Mutating a nanobody against a metal ABC transporter ATPase

Picture a protein surface made of two helical stretches, a few strands and the loops beside them, with hydrophobic side chains lying among several arginines. That was the patch our nanobody came to cover on its target, a metal ABC transporter ATPase from Gammaproteobacteria.

Here is the target sequence, which may be a single domain of the protein: MKPWQLSVAVLFGRVLRVEVLTLRCCGYKVQVISRAGRVRTLEYAPGRQLWPGLAMLKARLRGCGIRQMLLLQPESHDEIIGRPVLLEPDPGLRITLR

And here is the starting nanobody: EVQLVESGGGLVQPGGSLRLSCAASGFTFSSDIAIHWVRRAPGKGEELVARIEIEDRETYYADSVKGRFTISADISKNTAYLQMNSLRVEDTAVYYCARSDLRYTDYLYYDRATHWGQGTLVTVSS

Here is the predicted structure of the unmutated complex.
Amino acid sequence: MKPWQLSVAVLFGRVLRVEVLTLRCCGYKVQVISRAGRVRTLEYAPGRQLWPGLAMLKARLRGCGIRQMLLLQPESHDEIIGRPVLLEPDPGLRITLR
Amino acid sequence: EVQLVESGGGLVQPGGSLRLSCAASGFTFSSDIAIHWVRRAPGKGEELVARIEIEDRETYYADSVKGRFTISADISKNTAYLQMNSLRVEDTAVYYCARSDLRYTDYLYYDRATHWGQGTLVTVSS
């Protein structure tokens, strides 16, 4: 989805939450979860879905009317010695956007 | 009762100007709100045109209107404005004023619109 579409969805109360996935090697992926359960990736630019910096994605989300995001690190457990068969996912960090 | 009433729409030629007004009643403009202009063109979805956050006077504009449209607010008159210059045929739409609260209203923390006006029609045609 494009940022202007997110702005409209926010005004109409259609957004449940925003999740930001930290990809250690590559940047950030922004996922918008609707109240209907659909998951859509927010584009950084046309055809580009990876955001190069946290500060710029926070500013764009703030401009779309998002005041809170969930920052996730789905790869964080890969650095733990003696990796268990199944790890609980990182519950994430709630970040208020000012 | 909270109400938003838009006015100032009409027929204008390309290159012309209009000023839309959004008069609020049932509340006063305060530091914890934002005022939005949203337009709906025939056969198209909604577009956020402009936003002003009353406390900081921070503004946002859609790329399609930057440099041509200016949002403002007069707290003493409890009215927001959209100055539209250099109008184009593609600016033809019903323009809606909306209010959102900037504080937490629940655990979701979004700028969801809480109130909408009825809209004012802008037609740009030669």

Every structure and outcome here was computed, and nothing was measured at the bench. Residues are numbered sequentially along each chain, not by an antibody scheme. Each variant was made by mutating the best binder so far, which I'll call the parent sequence.

1. The S100->A variant was predicted to bind the target far more avidly than the parent sequence. The starting nanobody had no reliable placement on the target, whereas this CDR3 mutant settled into one, although A100 itself only grazed target L11. So little contact suggests an indirect effect, perhaps on the shape of the loop once the hydroxyl was gone. A100 was carried forward.

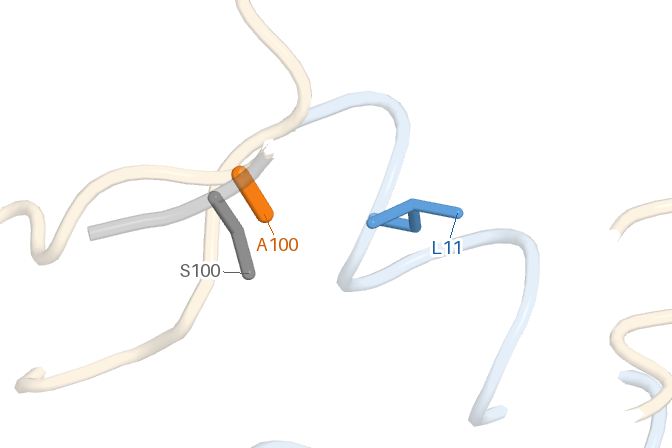
The S100->A mutation near target L11, with the old side chain in gray, the new one in orange and the target in blue. Dashes in these pictures mark polar contacts in a single prediction; the discussion ignores those that don't recur across predictions.

2. With Y109->D included, the binder was expected to underperform the parent sequence by a wide margin. In CDR3, Y109 had lain against target R67 and Q68 and made a backbone-to-backbone hydrogen bond with R67. With aspartate, no dependable pose emerged. Aspartate is short and poorly suited to extended strands, which may have undermined that pairing. Y109 stayed.

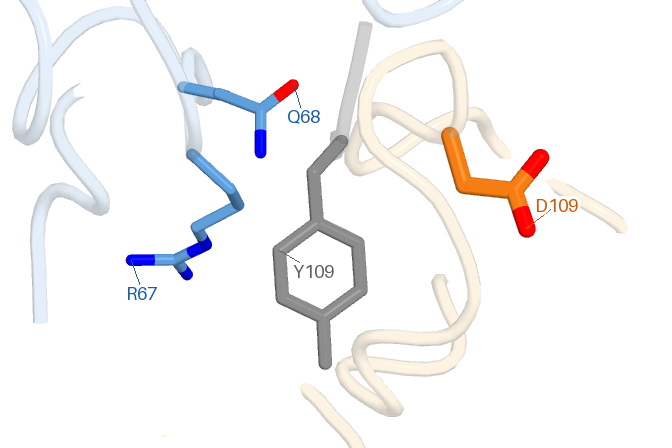
The Y109->D mutation with target R67 and Q68.

3. Modelling placed D111->F above the parent sequence. This CDR3 position kept its backbone hydrogen bond to target G65 and gave up a salt bridge to target R67. The phenylalanine showed no new contact to explain the gain, but the salt bridge was evidently dispensable. F111 joined the parent sequence.

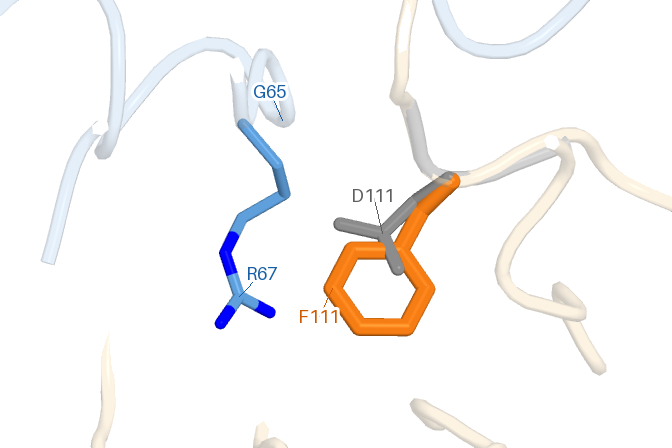
The D111->F mutation with target G65 and R67.

4. Judged against the parent sequence, the variant with R51->T and L108->V had a far looser predicted hold on the target. In CDR2, R51 had hydrogen-bonded to the backbone of target R62 and G63, while L108 in CDR3 had rested on target V15 and L16. The double mutant could not be placed with confidence. Both replacements were shorter and may have lacked the reach, but this variant could not separate their effects. Neither was kept.

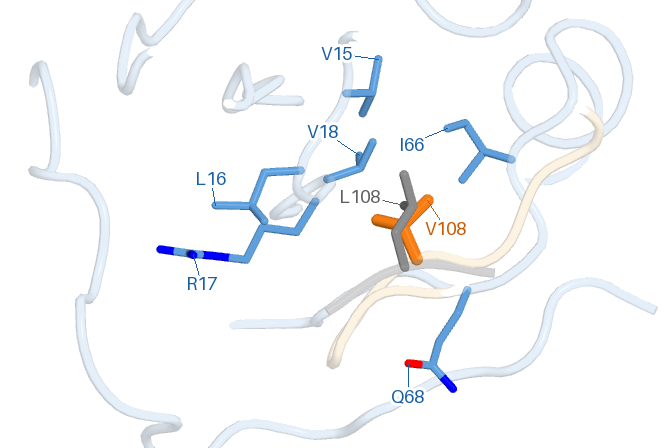
The L108->V mutation with target V15, L16, R17, V18, I66 and Q68.

5. Here's the takeaway for A113->Y: predicted binding deteriorated sharply. Late in CDR3, A113 had nestled against target L11, with their backbones hydrogen-bonded. The tyrosine variant had no convincing pose. Where two backbones approach so closely, there is probably little room for a large ring. Alanine remained.

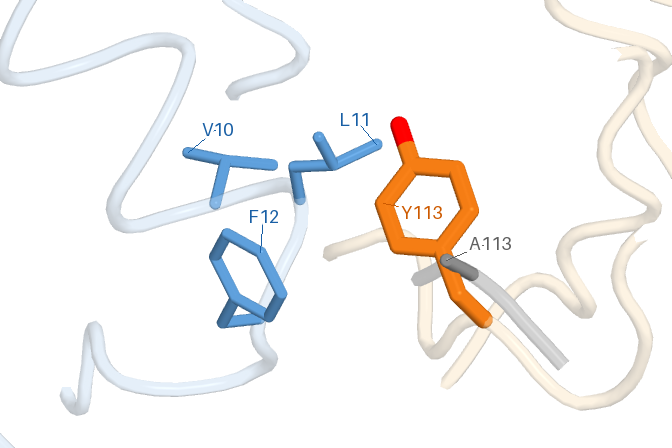
The A113->Y mutation with target V10, L11 and F12.

6. The D106->E variant was likely, by the prediction, to bind more avidly than the parent sequence. Either residue at this CDR3 position used its backbone to hydrogen-bond to target R94. The gains came nearby: binder L108 now touched target R17, and binder Y109 added a backbone hydrogen bond with target Q68. Glutamate may have let the loop lie more favorably along the target's strand. E106 was adopted.

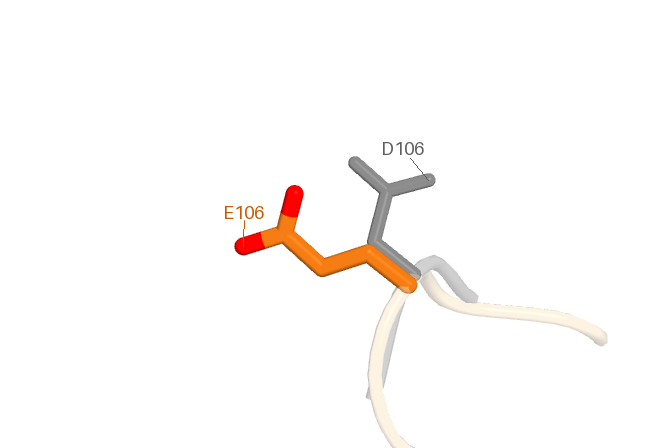
The D106->E mutation, with no target residue close enough to be drawn.

7. As long as it carried L108->E, the binder was expected to fall far short of the parent sequence. The leucine had covered target V15, L16, R17 and V18. Glutamate instead lay against target R35 and formed a salt bridge with it, while binder Y107 lost target L16 and binder Y109 lost its backbone bond to target Q68. A new charge pair apparently could not replace the hydrophobic packing, and L108 stayed.

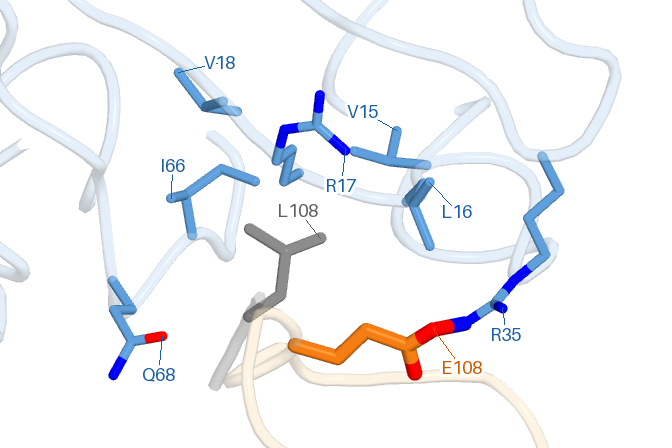
The L108->E mutation with target V15 through V18, R35, I66 and Q68.

8. The calculation put Y109->R about level with the parent sequence. Arginine preserved both the backbone hydrogen bonds and the packing with target R67 and Q68. That suggests the aromatic ring was not essential, provided the replacement could support the same backbone pairing. With no clear gain, the mutation was left behind.

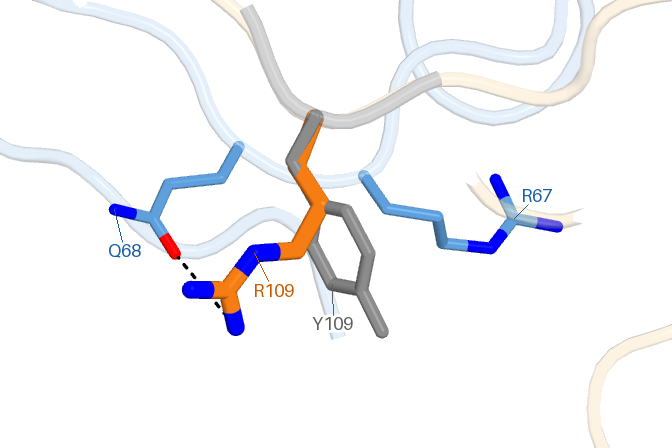
The Y109->R mutation with target R67 and Q68.

9. Compared with the parent sequence, which now carried E106, the A113->Y variant's modelled grip was far looser. Alanine's snug contact and backbone bond with target L11 again gave way to an uncertain pose. The change at binder position 106 had apparently made tyrosine no easier to accommodate, and A113 was retained.

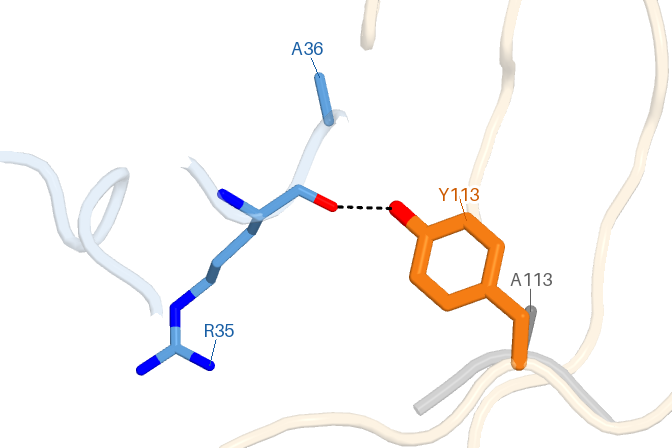
The A113->Y mutation with target R35 and A36, the parent binder overlaid on the variant's pose.

10. For L108->V on its own, the message was that computed binding weakened greatly. Valine still touched target L16 and R17 but no longer reached V15 or V18, and binder Y107 lost its contact with target L16. Being hydrophobic was not enough here, and leucine's extra length or different branching probably mattered. The parent sequence kept its leucine.

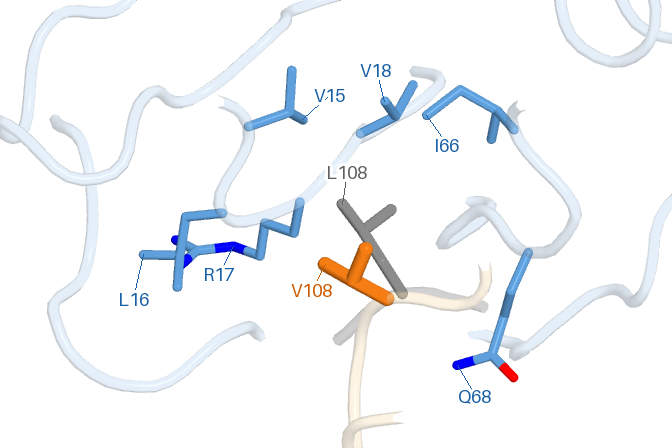
The L108->V mutation among target V15 through V18, I66 and Q68.

11. The A113->F variant was predicted to bind less avidly than the parent sequence. Phenylalanine kept the backbone bond and packing with target L11 and even reached target F12. Elsewhere, however, binder L48 came away from target S7, and binder L108 from target L16 and R17. Making room for the ring seems to have shifted the rest of the interface. The mutation was dropped.

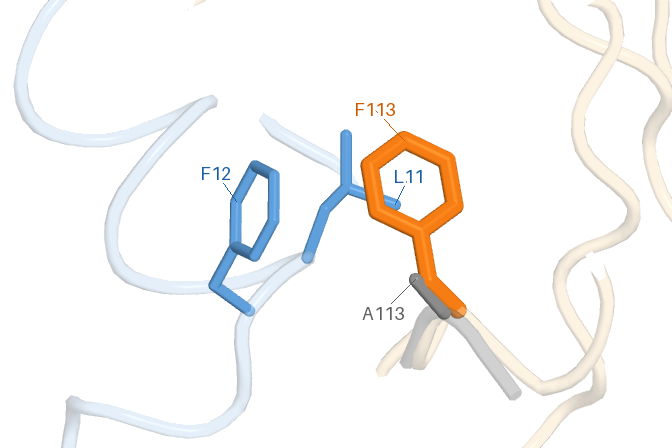
The A113->F mutation with target L11 and F12.

12. With Y110->G in place, the binder was expected to underperform the parent sequence. This CDR3 tyrosine had leaned on target V10, whereas glycine merely brushed target G65, I66 and R67. Binder L108 picked up target I66 but lost L16 and R17, and binder Y107 also lost target L16. Removing the ring probably cost packing and made the loop floppier. Y110 stayed.

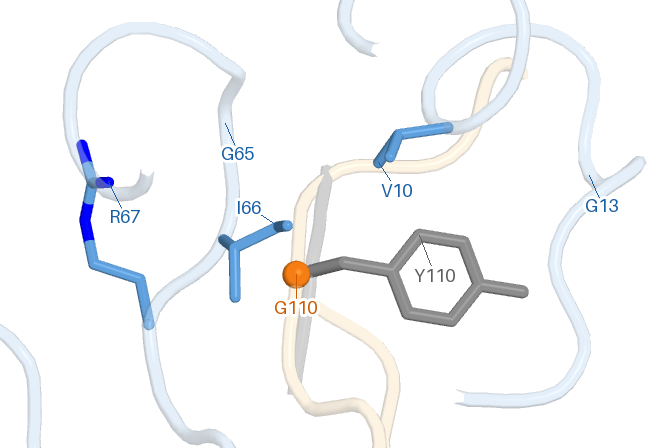
The Y110->G mutation with target V10, G13, G65, I66 and R67.

13. Modelling ranked Y109->E together with F111->W above the parent sequence. Both positions kept their backbone bonds, while E109 added a salt bridge to target R67 and W111 lay against target G65 and R67. Binder L102 also met target R67, and binder Y107 gained a backbone bond with target L70. In exchange, binder E53 lost its salt bridge to target R67, binder L108 lost target L16, and binder R51 came near the like charge of target R62. An acid and a broad ring both make good partners for arginine, though neither mutation can be credited separately. Both were carried forward.

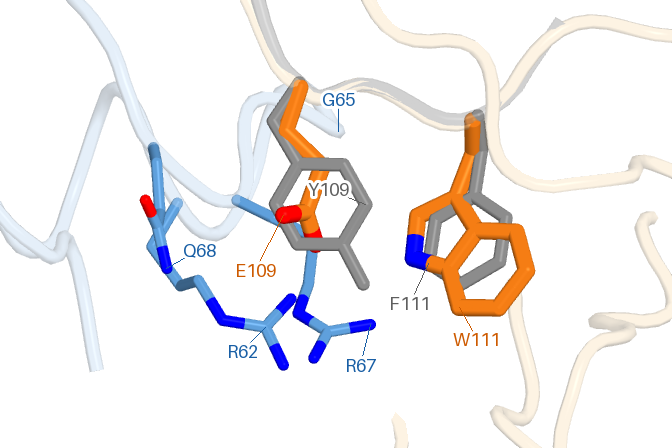
The Y109->E and F111->W mutations with target R62, G65, R67 and Q68.

14. Judged against this new parent sequence, the variant with R51->Q and E109->I had a looser predicted hold. Glutamine lost the hydrogen bonds to the backbone of target R62 and G63, and only skimmed that surface. Isoleucine kept the backbone pairing but could not form the salt bridge to target R67. Binder L102 also left target R67, and binder Y107 left target L70 and L72. Either mutation could have been responsible, and neither was retained.

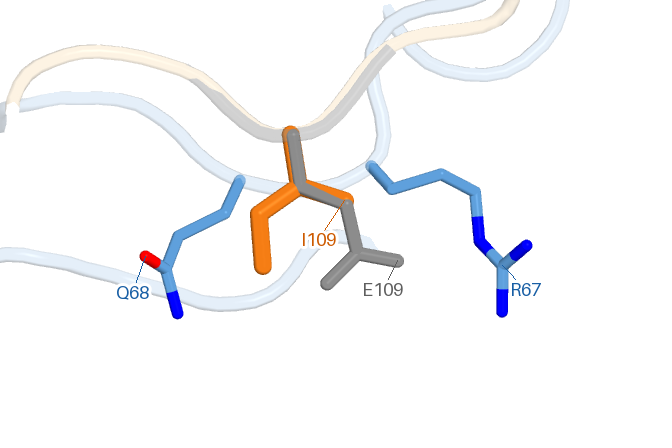
The E109->I mutation with target R67 and Q68.

15. The takeaway for Y107->W was that predicted binding held about steady. This CDR3 position kept its backbone bond with target L70 and its contacts with target L16 and R17, while trading packing against L72 for L70. Binder Y110 gained a hydrogen bond to target R35. Either aromatic ring seemed to serve, and the parent sequence kept Y107.

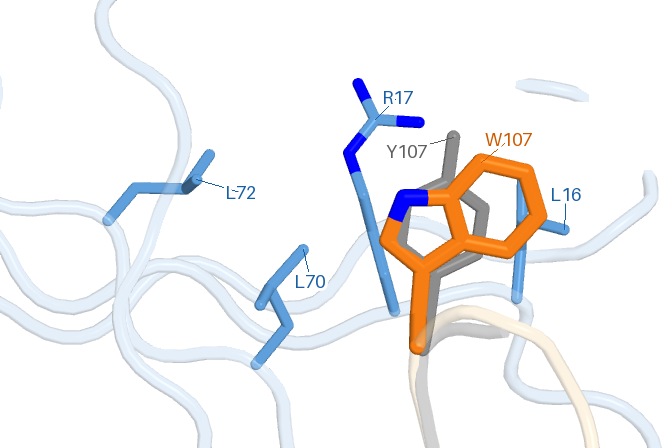
The Y107->W mutation with target L16, R17, L70 and L72.

16. The E58->K variant was expected to bind about as well as the parent sequence. In CDR2, a salt bridge with target R62 became a close approach of like charges. You might have anticipated a penalty, and the contacts did not explain its absence, although exposed salt bridges often contribute little. E58 remained.

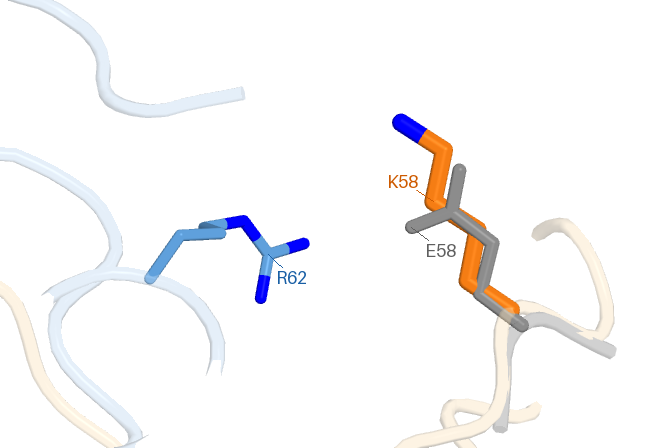
The E58->K mutation with target R62.

17. With A113->F added to the current parent sequence, the binder was predicted to underperform it. Phenylalanine again held the backbone bond to target L11 and touched both L11 and F12. This time binder L48 gained contact with target L11, while binder E46 lost target F12. The ring may simply have displaced an existing framework contact. A113 stayed.

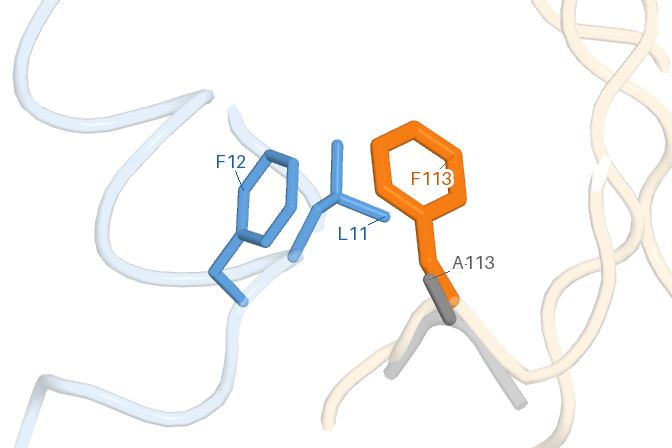
The A113->F mutation beside target L11 and F12.

That left variant 13 as the best design overall, with predicted binding far better than at the start. Relative to the starting nanobody, it carried S100->A, D106->E, Y109->E and D111->W, all in CDR3.

Here is its sequence: EVQLVESGGGLVQPGGSLRLSCAASGFTFSSDIAIHWVRRAPGKGEELVARIEIEDRETYYADSVKGRFTISADISKNTAYLQMNSLRVEDTAVYYCARADLRYTEYLEYWRATHWGQGTLVTVSS

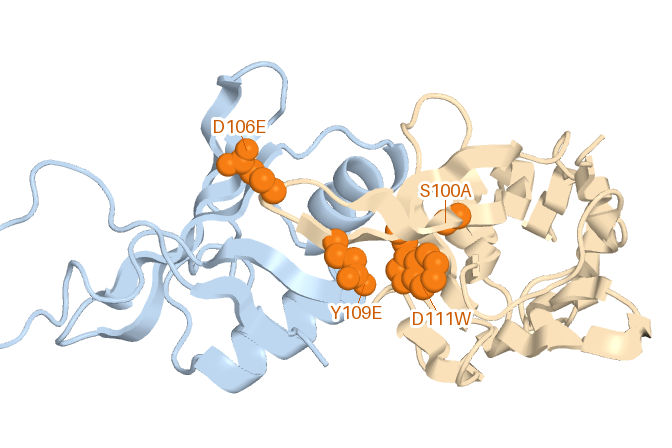
The whole final complex, with the target in pale blue, the binder in pale orange and the side chains that differ from the start as orange spheres.

So what did this target want from a binder? Above all, the predictions favored a CDR3 that paired its backbone with the target's, joining binder positions 107, 109 and 111 to the target stretch from G65 to L70, and binder 113 to target L11. Around that loop, binder H36, E46, L48 and W116 covered the target helix bearing S7, L11 and F12. Binder R51, E53, E58 and Y60 gathered around target R62. The charge at 58 could be reversed with little effect, while R51 was only ever replaced alongside another mutation, so its own importance remained uncertain.

Along the binder's CDR3, the predictions favored alanine at 100, glutamate at 106, either tyrosine or tryptophan at 107, and tyrosine at 110 against target V10. They favored leucine at 108, which finished against target V15, I66 and M69, and the combination of glutamate at 109 with tryptophan at 111 around target R67. They argued against aspartate at 109, a shorter or acidic side chain at 108, glycine at 110, and an aromatic ring in place of the small alanine at 113.